Tuning an antibody Fv against a Dabb family protein

This site asks a binder to handle charge and grease together. On the target, a Dabb family protein from a Clostridiaceae bacterium, acidic side chains lie among aliphatic ones and exposed backbone, so an antibody must cover the nonpolar patches while finding partners for the polar groups it buries. All structures and outcomes here are a model's predictions of binding, and none is measured.

Target: MLKHIVLWTLKKSFSHEEKEQAMTKMIQKLGALPELIPFIREFDVVQNVNHDGRNMEIALISAFDSLEDLDRYAVHPDHKKVAEFISTVVETRAAIDYETN

Starting Fv: VH: EVQLQESGPSLVKPSQTLSLTCSVTGDSITSDFISWIRKFPGNKLEYMGYINLYEWVVYHPSLKSRISITRDTSKNQHYLQLSSVTTEDTATYYCANTRREYWGEGTLVTVSA VL: DIVLTQSPATLSVTPGDSVSLSCRASQSVRMNVHWYQQKSHESPRLLIKYLKLRASGIPSRFSGSGSGTDFTLSINSVETEDFGMYFCQQSKRRSKTFGGGTKLEIK

Binder residues are marked HC or LC for heavy or light chain, and numbering is sequential along each chain. Each round is compared with the template, the best design so far.

Round 1 makes LC M31G and LC K52N. In CDR-L1, Met31 rests against target Ile27 and Gln47, while Lys52 in CDR-L2 only grazes target Glu20. The pair is worth a look, because it impairs predicted binding, and it is dropped. Neither new residue keeps a steady contact. Lost methionine packing is a plausible cause, though the changes are not separated.

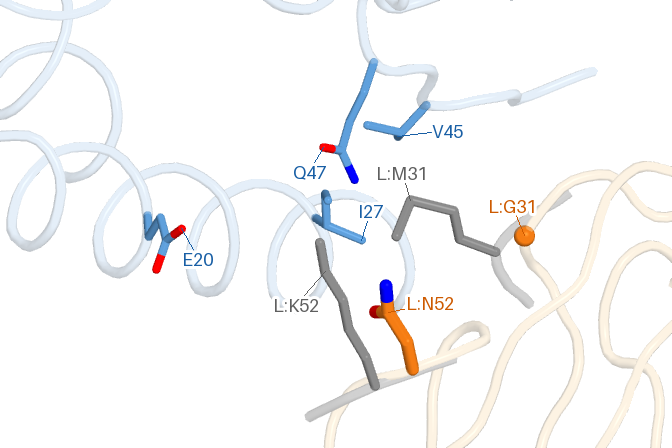
LC M31G and K52N near target Glu20, Ile27 and Gln47, with old side chains gray, new ones orange and target residues blue. In every panel, a dashed line is a polar contact in that particular model; a bond that most other predictions lack is treated as absent in the text.

Round 2 makes HC Y54W in CDR-H2, where Tyr54 lies against target His76 and Asp78 and hydrogen-bonds to the aspartate. Per the model, this probably impairs recognition severely, so the template stands. The variant cannot be placed reliably, but an indole is bulkier and lacks the hydroxyl, and either difference could matter.

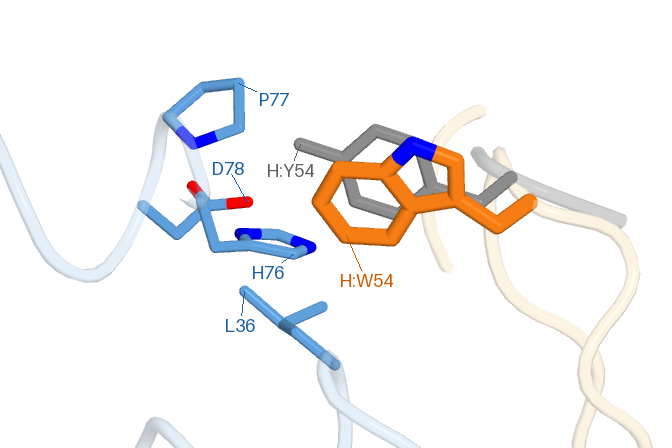
HC Y54W laid onto the template's pose, near target His76 and Asp78.

Round 3 combines HC N52H and HC R99Q. Asn52 in CDR-H2 hydrogen-bonds to the backbone of target Glu35. Arg99 in CDR-H3 forms a salt bridge with that glutamate, touches target Leu36 and bonds to the target's Ala32 backbone. Judged against the template, the variant's predicted hold is far looser, and neither change is kept. HC His52 bonds to the Leu36 backbone instead, HC Gln99 offers Glu35 only a neutral hydrogen bond, and HC Tyr54 loses its His76 contact and Asp78 bond. The missing charge and the disturbed tyrosine may both contribute.

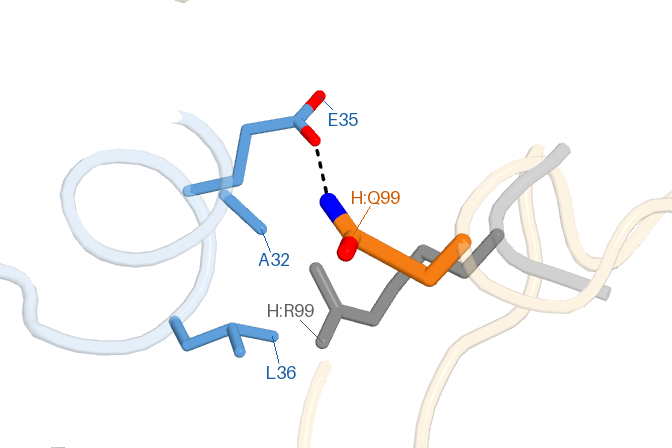
HC R99Q with target Ala32, Glu35 and Leu36.

Round 4 pairs HC E101G with LC M31R. Glu101 in CDR-H3 has no lasting target contact, while LC Met31 touches target Ile27 and Gln47. Scoring places the pair far below the template, and it is set aside. No dependable structure emerges. A charge beside Ile27 may be unwelcome, or glycine may loosen CDR-H3.

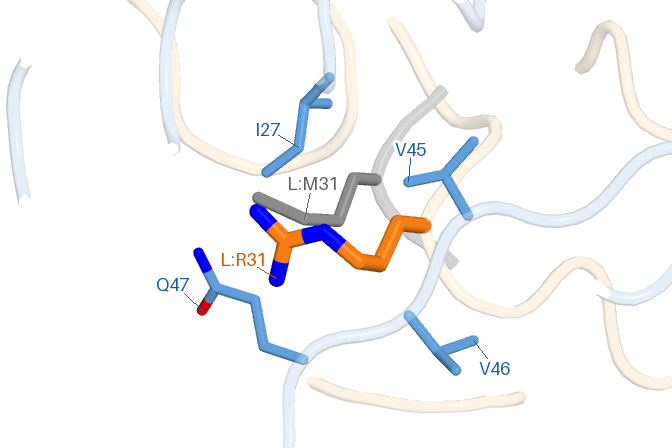
LC M31R with target Ile27, Val46 and Gln47.

Round 5 makes HC Y54T, replacing the ring that meets target His76 and Asp78. The change deserves a look, because it greatly weakens predicted binding, and tyrosine stays. The pose is uncertain, but threonine is probably too short to put its hydroxyl in the same place.

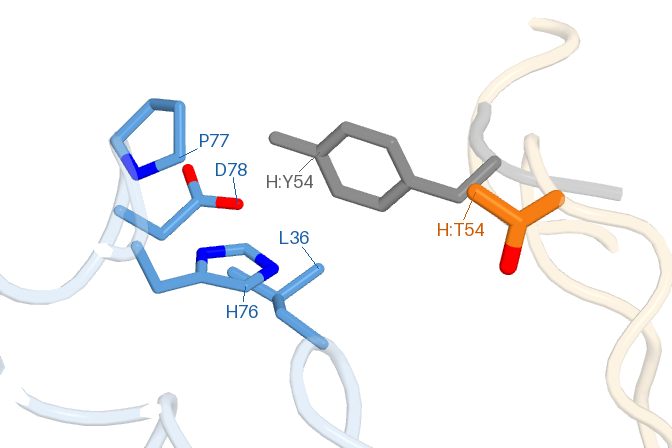
HC Y54T with target His76, Pro77 and Asp78.

Round 6 makes LC K92N in CDR-L3, where the lysine forms a salt bridge with target Asp44. Per the model, recognition probably suffers badly, so lysine is retained. LC Asn92 makes no steady contact. Neighboring LC Arg93 takes up Asp44 and touches target Glu42, while HC Arg99 loses its bond to the target's Ala32 backbone. The substitute salt bridge apparently does not make up for the original.

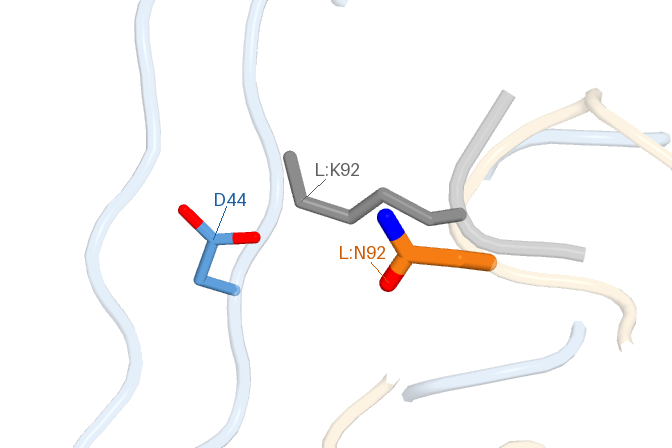
LC K92N with target Asp44.

Round 7 makes HC Y50K and LC L53N. Tyr50 in CDR-H2 leans on target Glu35 and bonds to its backbone, and Leu53 in CDR-L2 covers target Thr24 and Gln28. Against the template, the modelled hold is much looser, and both changes are discarded. With no trustworthy pose, the loss cannot be assigned, although each change removes a packing surface from the target's helical face.

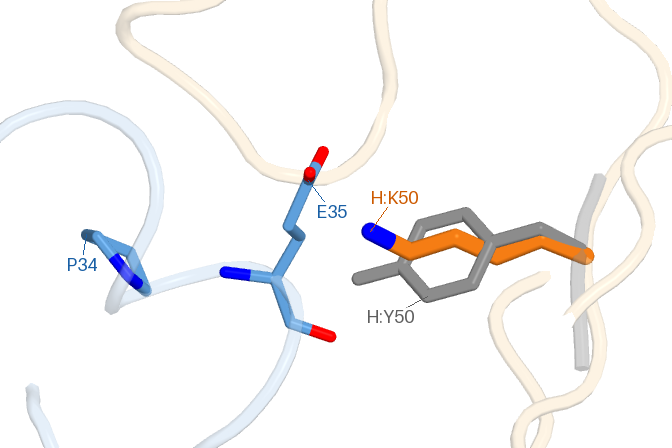
HC Y50K laid onto the template's pose, near target Pro34 and Glu35.

Round 8 makes HC Y50H and LC L53T, at the same contacts with target Glu35, Thr24 and Gln28. Scoring puts this pair far below the template, which is unchanged. The model settles on no clear arrangement. Both replacements are smaller and may fall short of their partners.

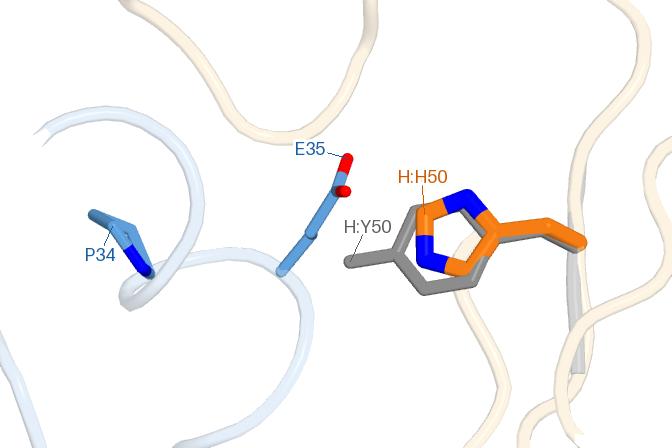
HC Y50H laid onto the template's pose, beside target Pro34 and Glu35.

Round 9 makes HC Y54S, at the tyrosine facing target His76 and Asp78. It is worth noting, because it sharply impairs predicted binding, and it is not adopted. Its contacts cannot be read with confidence. Like threonine, serine presumably lacks the ring's reach and surface.

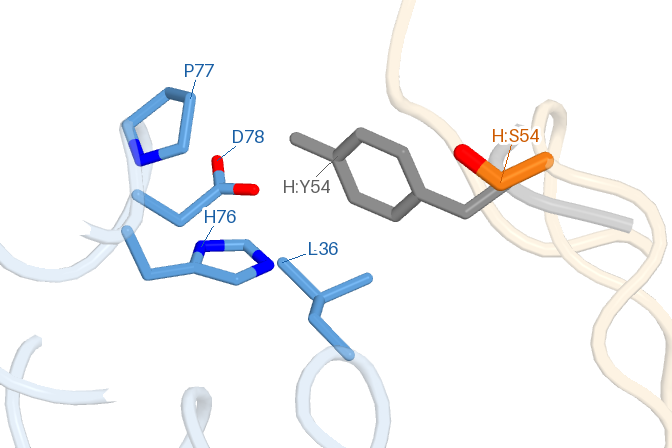
HC Y54S laid onto the template's pose, near target His76 and Asp78.

Round 10 makes HC Y50R alone, replacing the tyrosine on target Glu35. Per the model, this probably does great harm to recognition, and the template stands. The complex is poorly defined, but a change here is enough on its own. Together with lysine and histidine, arginine suggests that the tyrosine's fit matters more than a positive charge near the glutamate.

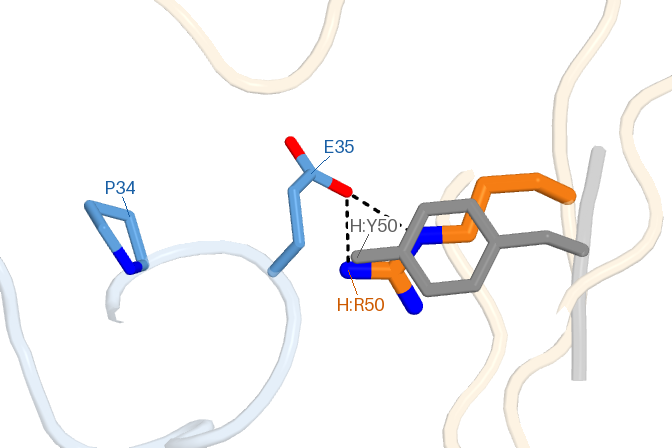
HC Y50R with target Pro34 and Glu35.

Round 11 makes LC R30H in CDR-L1, where the arginine touches Val46 on a target strand. Judged against the template, the predicted hold is firmer, and this variant becomes the template. LC His30 contacts both Val46 and target Asp44, and LC Lys92 now nestles against Asp44 as well, though HC Phe33 leaves target Leu36. A compact ring may fit this strand better than a long, flexible chain.

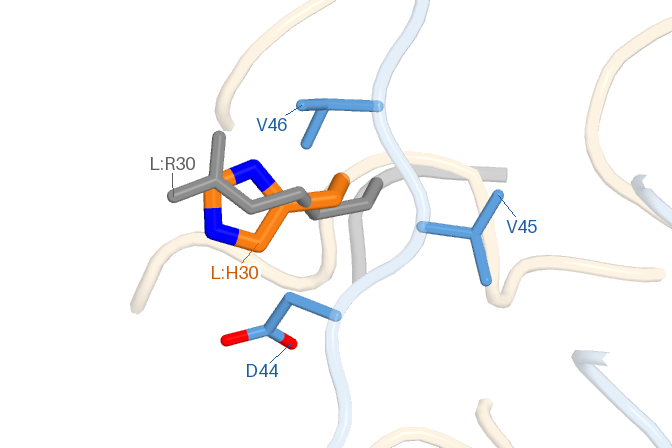
LC R30H with target Asp44, Val45 and Val46.

Round 12 makes HC Y54F. In this template the tyrosine touches target His76 and hydrogen-bonds to target Asp78. Scoring places the variant far below the template, so tyrosine remains. There is no reliable pose, but only the hydroxyl has been removed. Alongside tryptophan, threonine and serine, this points to a need for a hydroxyl held at a ring's length toward Asp78.

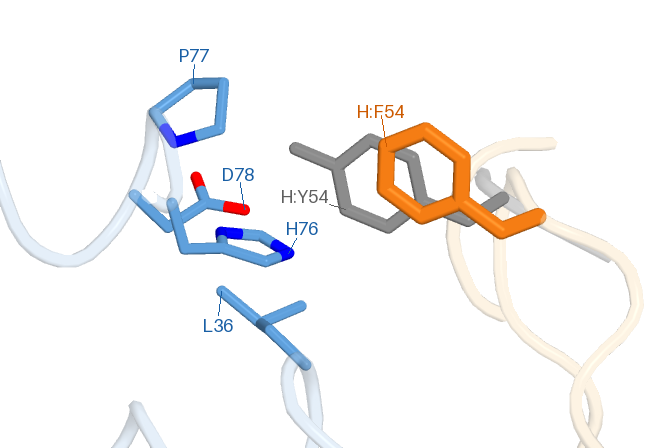
HC Y54F with target His76 and Asp78.

Round 13 combines HC L53F and LC K52S. Leu53 in CDR-H2 only brushes target Leu36, and LC Lys52 now hydrogen-bonds to target Gln47. The pair merits a look, because it greatly reduces predicted binding, and it is dropped. The geometry is unresolved, leaving crowding by phenylalanine and loss of the lysine's bond as possible causes.

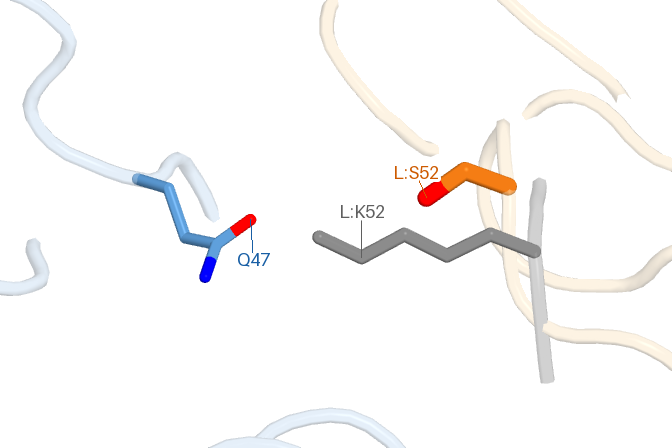
LC K52S with target Gln47.

Round 14 makes HC L53K and HC W56H, both in CDR-H2. The leucine skims target Leu36, while the tryptophan spans target Leu36, Ile37 and Pro38. Per the model, the pair probably enhances recognition, and both join LC R30H in the template. HC Lys53 forms a salt bridge with target Asp78, despite the like charge of target Lys81 nearby. HC His56 keeps only Pro38, and HC Tyr50 loses its backbone bond, while LC Leu53 and LC Lys96 gain packing against target Ile27 and Glu35, respectively. The salt bridge is an attractive explanation, but neither change is tested alone.

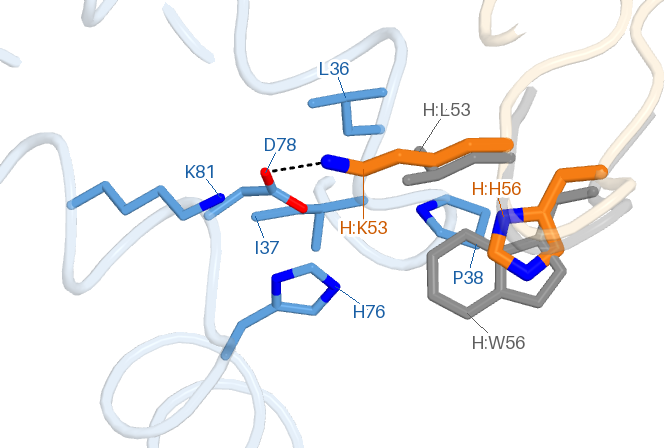
HC L53K and W56H with target Leu36, Pro38, Asp78 and Lys81.

Round 15 makes HC R100I, at a CDR-H3 arginine with no steady target contact. Judged against the template, the predicted hold is looser, and arginine stays. Isoleucine makes no steady contact either, yet HC Arg99 loses target Ala32 and Leu36, and LC Lys49 loses its packing with target Gln28. LC Lys52 gains a salt bridge to target Glu20. The effect seems indirect, perhaps through the loop's shape.

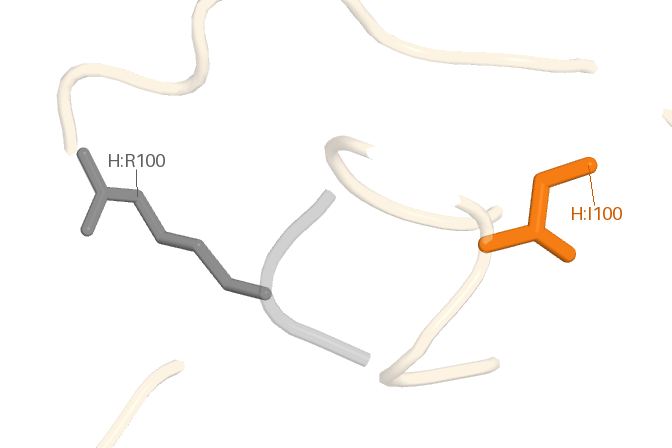
HC R100I, with the old binder laid onto the new pose and no target residue close enough to draw.

The best design overall is that of round 14, carrying LC R30H, HC L53K and HC W56H. It is predicted to bind better than the start, with a confidently modelled interface.

Final Fv: VH: EVQLQESGPSLVKPSQTLSLTCSVTGDSITSDFISWIRKFPGNKLEYMGYINKYEHVVYHPSLKSRISITRDTSKNQHYLQLSSVTTEDTATYYCANTRREYWGEGTLVTVSA VL: DIVLTQSPATLSVTPGDSVSLSCRASQSVHMNVHWYQQKSHESPRLLIKYLKLRASGIPSRFSGSGSGTDFTLSINSVETEDFGMYFCQQSKRRSKTFGGGTKLEIK

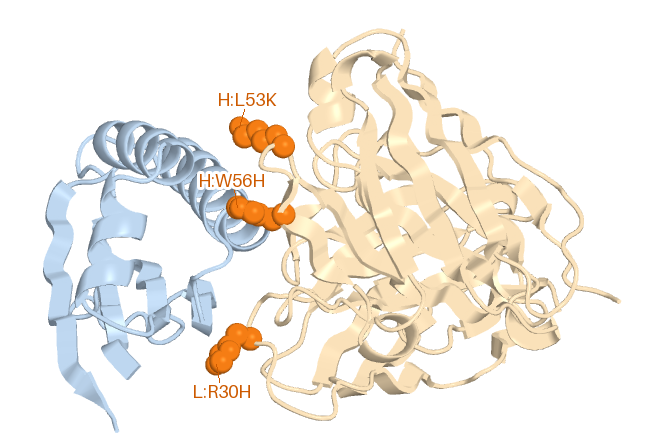
The final complex, with the target pale blue, the binder pale orange and side chains that differ from the start as orange spheres.

The predictions favor a positive partner for each of the site's acids: HC Arg99 and LC Lys96 for Glu35, LC Lys92 for Asp44, and HC Lys53, introduced together with HC His56, for Asp78. They favor tyrosine at HC 54 and HC 50, a compact histidine at LC 30 and, less certainly, nonpolar LC Met31 and LC Leu53 over target Ile27. LC Arg94, which bonds to the target backbone around Pro38, and LC Tyr50, on the helix, also carry the modelled interface but are never varied. The changes to avoid are removing the ring or hydroxyl of HC Tyr54, trading HC Tyr50 for a charge, neutralizing the salt bridges, and treating a CDR-H3 residue as free just because it does not touch the target.